Q: The target is the UPF0102 protein DDY38_10335 from a Bacillota bacterium: MVAVPCTVAPSGVWSMNKQAVGKKGEEFAMATARAEGYQVIEHNYRCPLGEIDLILQKGDIVVFAEVKTRRGDSFGEAWESVTESKQERIRRVAAWYVRERDLCQCTFRFDVFSIHIERQPCQYRWFKDAF

The starting binder is a nanobody: QVQLVESGGGLVQAGGSLRLSCAASGSVSGILLMGWYRQAPGKQRELVAAIYIGNVPEYADSVKGRFTISRDNAKNTVYLQMNSLKPGDTAVYYCNLFQLRGGTILDYWGQGTQVTVSS

Computed backbone of the complex, before any changes:
Amino acid sequence: MVAVPCTVAPSGVWSMNKQAVGKKGEEFAMATARAEGYQVIEHNYRCPLGEIDLILQKGDIVVFAEVKTRRGDSFGEAWESVTESKQERIRRVAAWYVRERDLCQCTFRFDVFSIHIERQPCQYRWFKDAF
Amino acid sequence: QVQLVESGGGLVQAGGSLRLSCAASGSVSGILLMGWYRQAPGKQRELVAAIYIGNVPEYADSVKGRFTISRDNAKNTVYLQMNSLKPGDTAVYYCNLFQLRGGTILDYWGQGTQVTVSS
């Protein structure tokens, strides 16, 4: 049985602005990561070189993750890819982070979460080592 | 493995200029940044400047406007142009490189080159 959120909830649930929808997607990604034993080290990390949505850790593995939150009906892997320009920016911010935190001895991974927040149940893919 | 070789250090009068070079050799794919640290006697090693993938520079506040970092990707060489040198810039300067290889970030250091600024 699909659990449907109360559709008679205040219209604010369906009129939530795009920032609120994105925040819910990121909260879902963090909960999912925690359920798989990852610690959330940073959320919305910013430095002079750019931003990373999530930084996670499990043991000696440090993960730099992009979170893509969608309201659409597409769930294809090819359409969830991060552009090469964005990949370069994320790698650059990761290098800044590693130097600032002295993390060179860790193993690093670059992941993508794709989350379809308006589906019931909430649907997602976690693309590990995506780029 | 990557090896780093610095050159260009020496003695210079205050107000003068020097240009440091650091050539990377060996297995040089996956470079995320190249940069310069310095260490004066009795002090901790400190960042001077770094140039990140995408050709994005970073400078310590103490050198902004006086030093310029640049990189020749074809030669895997980083340069530090040091202008308006002050006695406080006297230090051993070390080249540093971060390489992403197989999910690991490897941290390489050169042997250092002495810069001495006389008043």
């Amino acid at each position: 049985m699909v659990a449907v959120p109360c559709t008679v909830a205040p219209s604010g649930v369906w009129s939530m602005n795009k920032q609120a929808v994105g925040k819910k997607g990121e909260e879902f990604a963090m909960a999912t990561a925690r359920a798989e034993g990852y610690q959330v080290i940073e959320h919305n990390y910013r430095c002079p070189l750019g931003e990373i949505d999530l930084i996670l850790q499990k043991g000696d593995i440090v993960v730099f993750a992009e979170v893509k939150t969608r309201r659409g009906d597409s769930f294809g892997e090819a359409w969830e890819s991060v552009t090469e320009s964005k990949q370069e920016r994320i790698r650059r911010v990761a290098a800044w982070y590693v130097r600032e935190r002295d993390l060179c001895q860790c193993t690093f991974r670059f992941d993508v979460f794709s989350i379809h927040i308006e589906r019931q149940p909430c649907q997602y893919r976690w693309f590990k080592d995506a780029f | 493995q990557v090896q780093l070789v610095e050159s260009g250090g020496g003695l210079v009068q205050a107000g003068g200029s020097l240009r440091l070079s650091c050539a990377a050799s060996g297995s040089v794919s996956g470079i995320l940044l190249m940069g310069w640290y310095r260490q004066a006697p009795g002090k901790q090693r400190e960042l001077v400047a770094a140039i990140y993938i995408g050709n994005v520079p970073e400078y310590a506040d103490s050198v902004k406007g006086r030093f310029t970092i640049s990189r020749d990707n074809a030669k895997n060489t980083v340069y530090l142009q040091m202008n308006s040198l002050k006695p406080g810039d006297t230090a051993v300067y070390y080249c540093n490189l971060f390489q992403l290889r197989g999910g690991t970030i490897l941290d390489y250091w050169g042997q250092g080159t002495q810069v001495t600024v006389s008043s």

How does it sit on the target?

A: All structures and binding effects here are computed, not measured. Numbering runs sequentially along each chain, without an antibody scheme.

The binder's Leu32 in CDR1 and Tyr52, Ile53, Val56 and Glu58 in CDR2 cover a helical face of the target between Glu88 and Arg99. In CDR3, Phe98, Ile105 and Asp107 lie around target Val98, Cys104 and Phe108, while Gly103 forms a backbone-to-backbone hydrogen bond with Phe108, on a strand. Each step starts from the best design so far, the parent, and only improvements carry forward.

Q: What is the binding consequence of p.Phe98Lys?

A: Greatly reduced predicted binding. Binder Phe98 rests against target Val98, Arg99 and Cys104, and with lysine no reliable complex emerges. Losing the ring and placing a positive charge near Arg99 may both hurt.

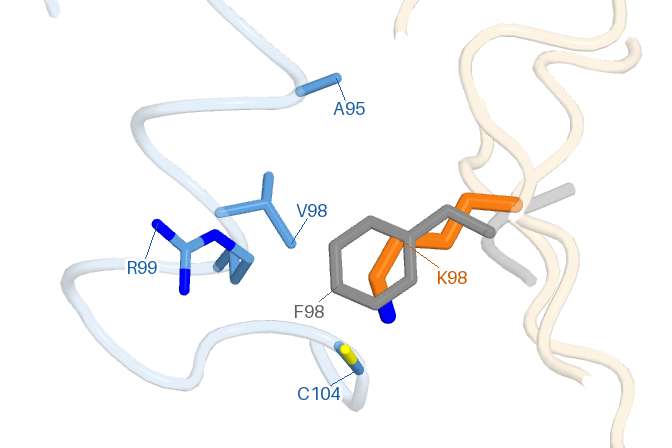
Binder p.Phe98Lys, old side chain gray and new orange, with target Ala95, Val98, Arg99 and Cys104 in blue. Dashes in these pictures mark polar contacts in a single prediction; a bond that most other predictions lack is treated as absent in the text.

Q: How is binding affected by p.Gly54Lys?

A: Very negatively, in the prediction. Gly54 in CDR2 only grazes target Glu88 and Arg92, and the variant cannot be placed with confidence. The loop may need glycine's small size or backbone freedom.

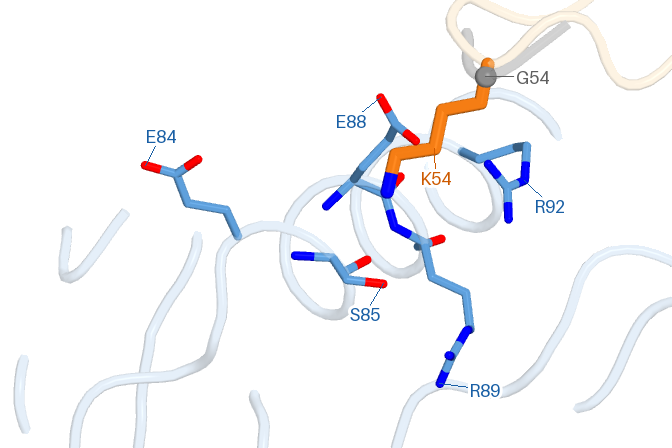
Binder p.Gly54Lys, overlaid on the parent's pose, with target Glu84, Ser85, Glu88, Arg89 and Arg92.

Q: What does p.Gly54Leu do to complex formation?

A: It is predicted to be strongly disfavoured. An uncharged side chain also leaves the binding mode uncertain, suggesting that lysine's charge is not the whole problem.

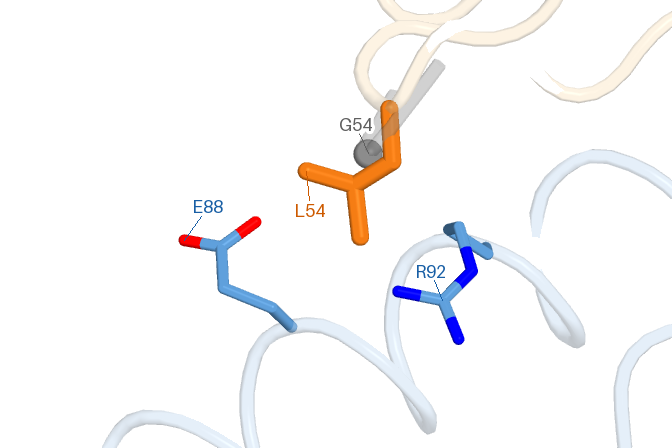
Binder p.Gly54Leu with target Glu88 and Arg92.

Q: True or false: a variant with p.Val56Tyr and p.Thr104Ile binds about as well as the parent?

A: False; it is predicted to bind better, and becomes the parent. In CDR2, Tyr56 keeps valine's contact with target Arg92 and also reaches Leu49, plausibly covering more nonpolar surface. In CDR3, Thr104 brushes target Cys106, Thr107 and Phe108, whereas Ile104 finds no consistent partner. The replacements come together, so neither can take the credit.

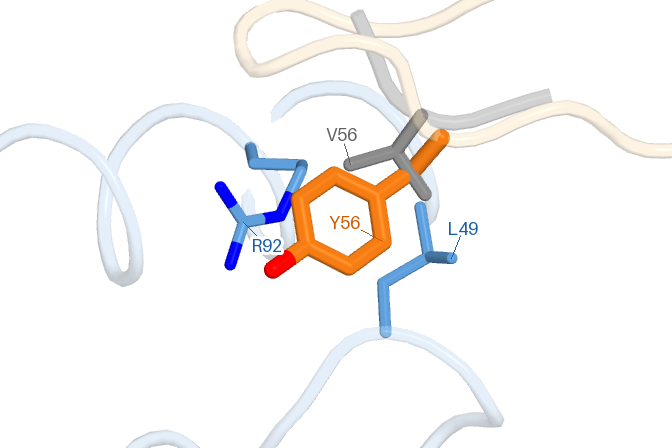
Binder p.Val56Tyr with target Leu49 and Arg92.

Q: Can p.Asp107Thr be regarded as beneficial for engaging the target?

A: Yes, modelled binding improves, and it is kept. In this parent, binder Asp107 no longer holds steadily to target Cys104. Threonine restores that contact, perhaps because a neutral, partly nonpolar side chain suits cysteine better. The gain comes although binder Ile53 loses its backbone hydrogen bond to target Arg92, and binder Phe98 loses touch with target Val98.

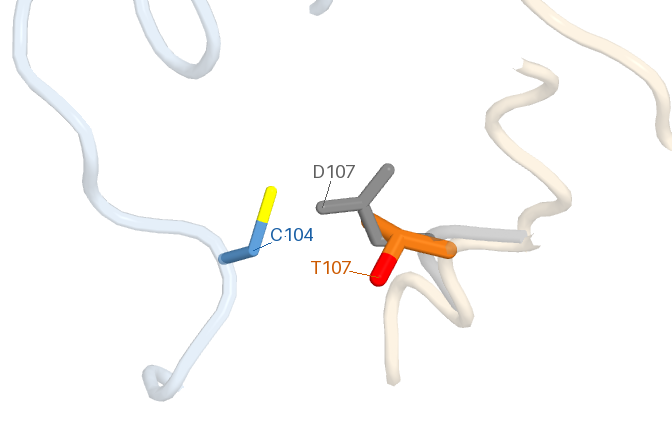
Binder p.Asp107Thr with target Cys104.

Q: Summarise the effect of p.Leu32Phe.

A: Much weaker computed binding. Binder Leu32 sits against Ala95 on the target helix, and phenylalanine leaves no dependable arrangement. A rigid ring may be too large for so close an approach.

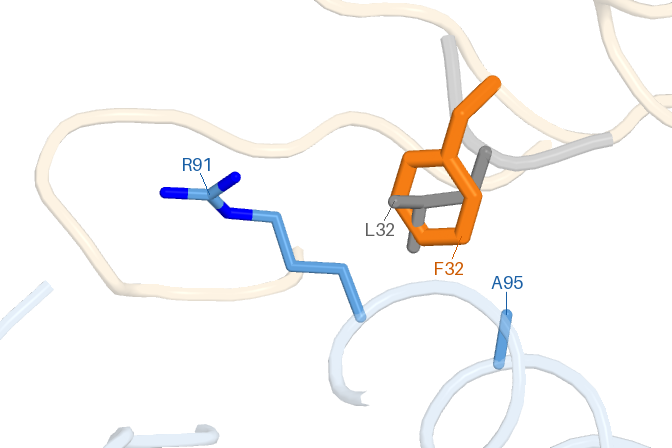
Binder p.Leu32Phe with target Arg91 and Ala95.

Q: How is binding affected by p.Ile53Tyr with p.Thr107Met?

A: It is expected to suffer badly. Binder Ile53 lies across target Glu88 and Arg92, but tyrosine keeps only Glu88. Methionine, like threonine, touches target Cys104. Binder Leu47 and Phe98 gain contacts with target Arg99 and Val98 respectively, without rescuing the design. The lost Arg92 packing may matter, though either replacement could be responsible.

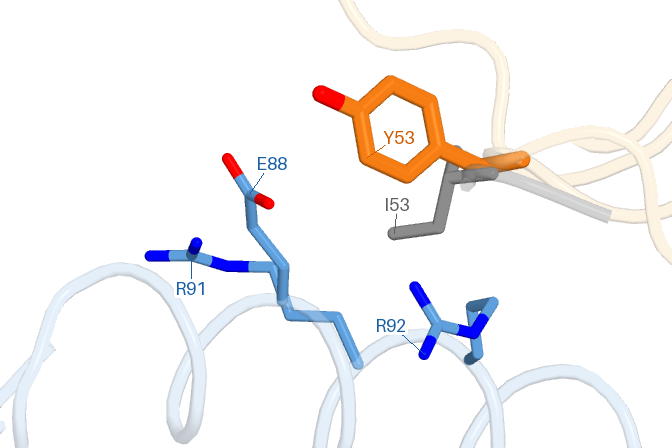
Binder p.Ile53Tyr with target Glu88, Arg91 and Arg92.

Q: Predict the effect of p.Glu58Arg on complex formation.

A: It is predicted to be disfavoured. Binder Glu58 leans on target Trp96 and forms a salt bridge with Arg99. Arginine keeps Trp96 and adds target Pro48 and Leu49, and binder Ile53 regains its hydrogen bond to Arg92. The salt bridge is gone, however, and that charge pairing appears to be worth more than the additions.

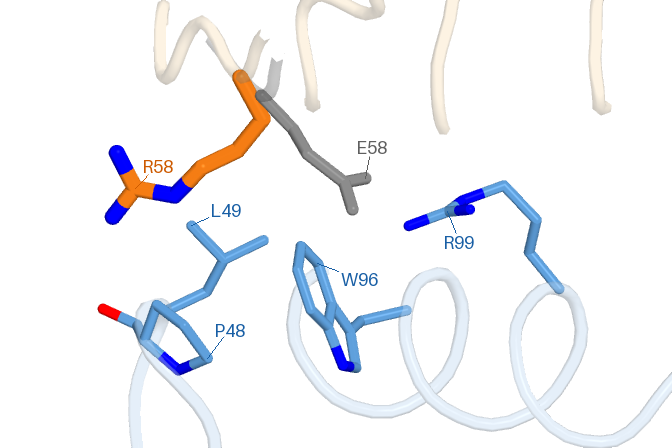
Binder p.Glu58Arg with target Pro48, Leu49, Trp96 and Arg99.

Q: Claim: the p.Ile53Pro variant and the parent bind about equally. True or false?

A: False; its modelled binding is far worse. Proline retains target Arg92 but gives up Glu88, and binder Leu32 loses target Ala95. Proline's constrained backbone may shift CDR2 and disturb neighbouring CDR1.

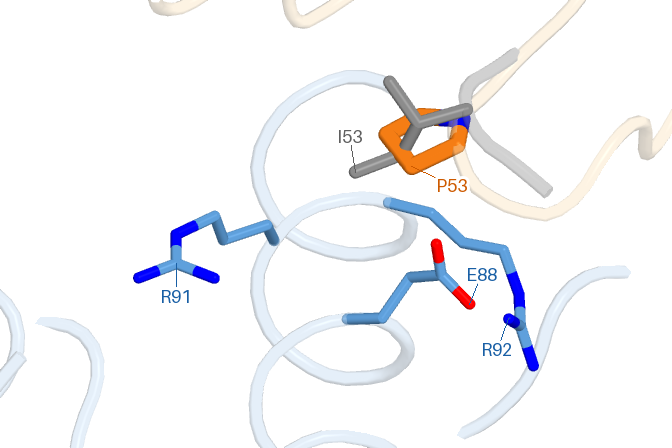
Binder p.Ile53Pro with target Glu88, Arg91 and Arg92.

Q: Is p.Ile53Trp together with p.Phe98Tyr beneficial?

A: No, the pair is predicted to be highly detrimental. Binder Trp53 touches target Glu88 but loses Arg92, while Tyr98 keeps phenylalanine's contacts with target Arg99 and Cys104. The resemblance to Tyr53 casts suspicion on position 53, but the new hydroxyl at 98 could also carry a cost.

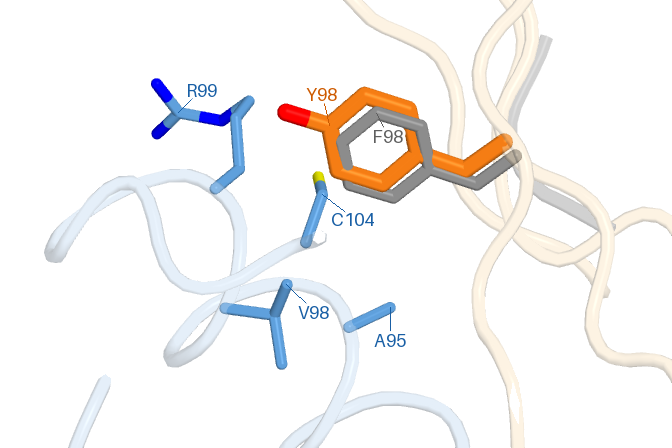
Binder p.Phe98Tyr with target Ala95, Val98, Arg99 and Cys104.

Q: What is the consequence of combining p.Gly54His and p.Ile105Tyr?

A: Sharply reduced predicted binding. The parent's Ile105 nestles against hydrophobic target Val98 and Phe108, but the variant has no trustworthy placement to compare. Losing Gly54 is damaging by itself in earlier steps, so Tyr105 cannot be judged separately.

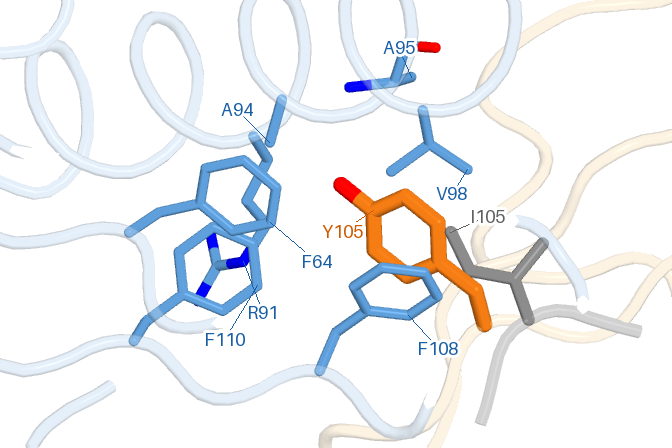
Binder p.Ile105Tyr with target Phe64, Arg91, Ala94, Ala95, Val98, Phe108 and Phe110.

Q: How is binding affected by p.Phe98Trp?

A: Positively, by prediction, making this the new parent. Tryptophan keeps target Arg99 and Cys104 and recovers target Val98, while binder Ile104 now meets target Thr107. The broader ring probably spans the patch between helix and loop more fully.

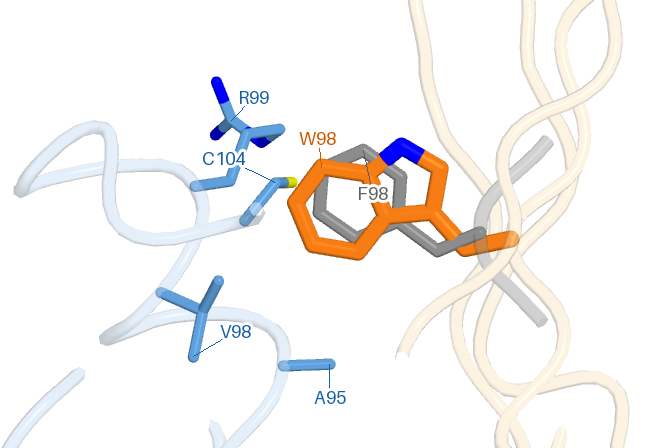
Binder p.Phe98Trp with target Ala95, Val98, Arg99 and Cys104.

Q: What happens to complex formation with p.Trp98Val and p.Gly103His?

A: It is computed to be heavily disfavoured. Valine holds none of tryptophan's contacts steadily, and binder Ile104 loses target Thr107. Binder His103 keeps the backbone bond to target Phe108, touches Thr107 and hydrogen-bonds to Asp129, and binder Ile53 again bonds to target Arg92. Losing the large ring plausibly outweighs these gains, though the two replacements are not separated.

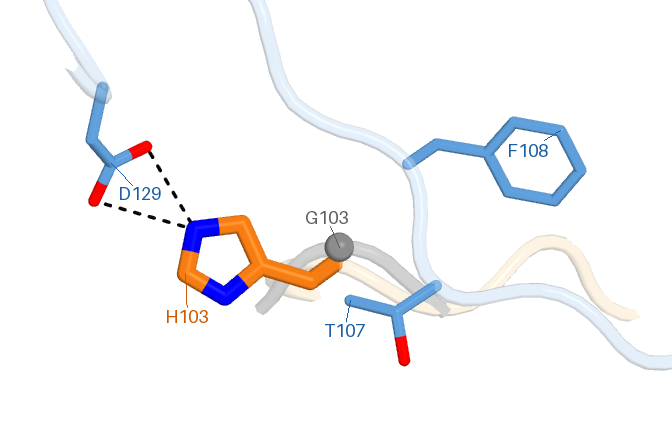
Binder p.Gly103His with target Thr107, Phe108 and Asp129.

Q: True or false: p.Gly54Arg leaves binding about equal to the parent's?

A: False; predicted binding is worse. Where glycine only skims target Glu88, arginine forms a salt bridge with it, and binder Ile53 gains target Arg91. These contacts do not explain the decline, which again suggests the loop prefers glycine.

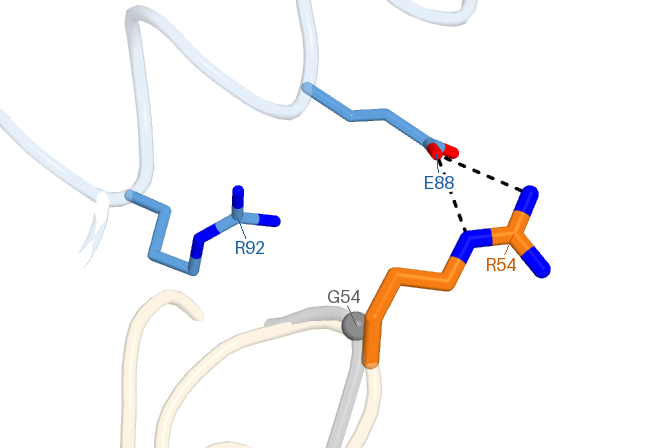
Binder p.Gly54Arg with target Glu88 and Arg92.

Q: Can p.Tyr52Leu be regarded as beneficial?

A: No, it is expected to be very harmful. Binder Tyr52 contacts target Leu49, Arg92, Ala95 and Trp96 and hydrogen-bonds to Arg99. Leucine, shorter and without a hydroxyl, loses Ala95 and that bond. The return of the bond from binder Ile53 to target Arg92 apparently cannot compensate.

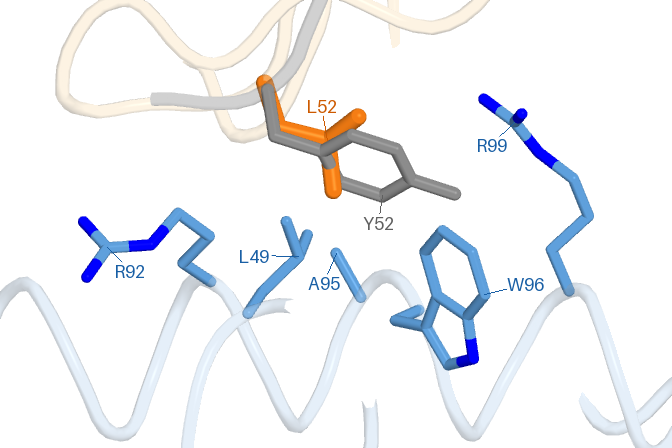
Binder p.Tyr52Leu with target Leu49, Arg92, Ala95, Trp96 and Arg99.

Q: Which design comes out best?

A: The one carrying p.Val56Tyr, p.Phe98Trp, p.Thr104Ile and p.Asp107Thr: QVQLVESGGGLVQAGGSLRLSCAASGSVSGILLMGWYRQAPGKQRELVAAIYIGNYPEYADSVKGRFTISRDNAKNTVYLQMNSLKPGDTAVYYCNLWQLRGGIILTYWGQGTQVTVSS

It is predicted to bind far better than the starting design, with a confidently modelled interface.

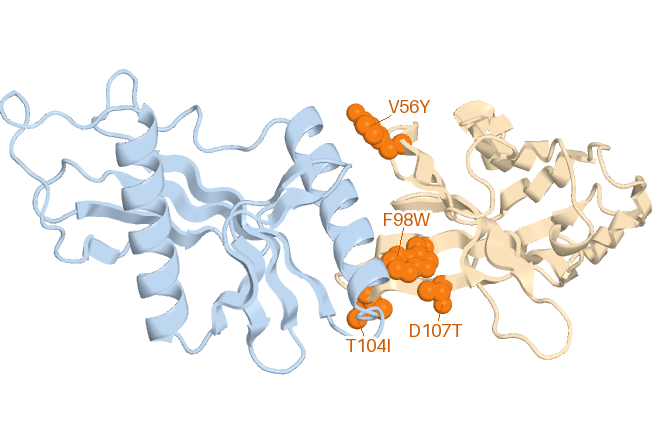
The final complex, target pale blue and binder pale orange, with side chains that differ from the start as orange spheres.

Q: What does this target want from a binder?

A: Along the helix, the predictions favour binder Tyr52 for both packing and hydrogen bonding, acidic Glu58 opposite target Arg99, and aliphatic Leu32 and Ile53, the latter spanning target Glu88 and Arg92. Binder Tyr56, reaching target Leu49, is favoured in combination with Ile104.

In CDR3, they favour a large aromatic at 98, tryptophan over phenylalanine, and neutral threonine over aspartate at 107. The best design also sets hydrophobic Leu100 against target Phe110 and Ile105 against target Val98 and Phe108, with Gly103 bonded to the strand's backbone.

They argue against replacing binder Gly54, a positive charge at 58 or 98, phenylalanine at 32, leucine at 52 and proline at 53. Aromatics at 53 are suspect too, though seen only in pairs of replacements. Extra contacts, even a salt bridge, do not guarantee better predicted binding.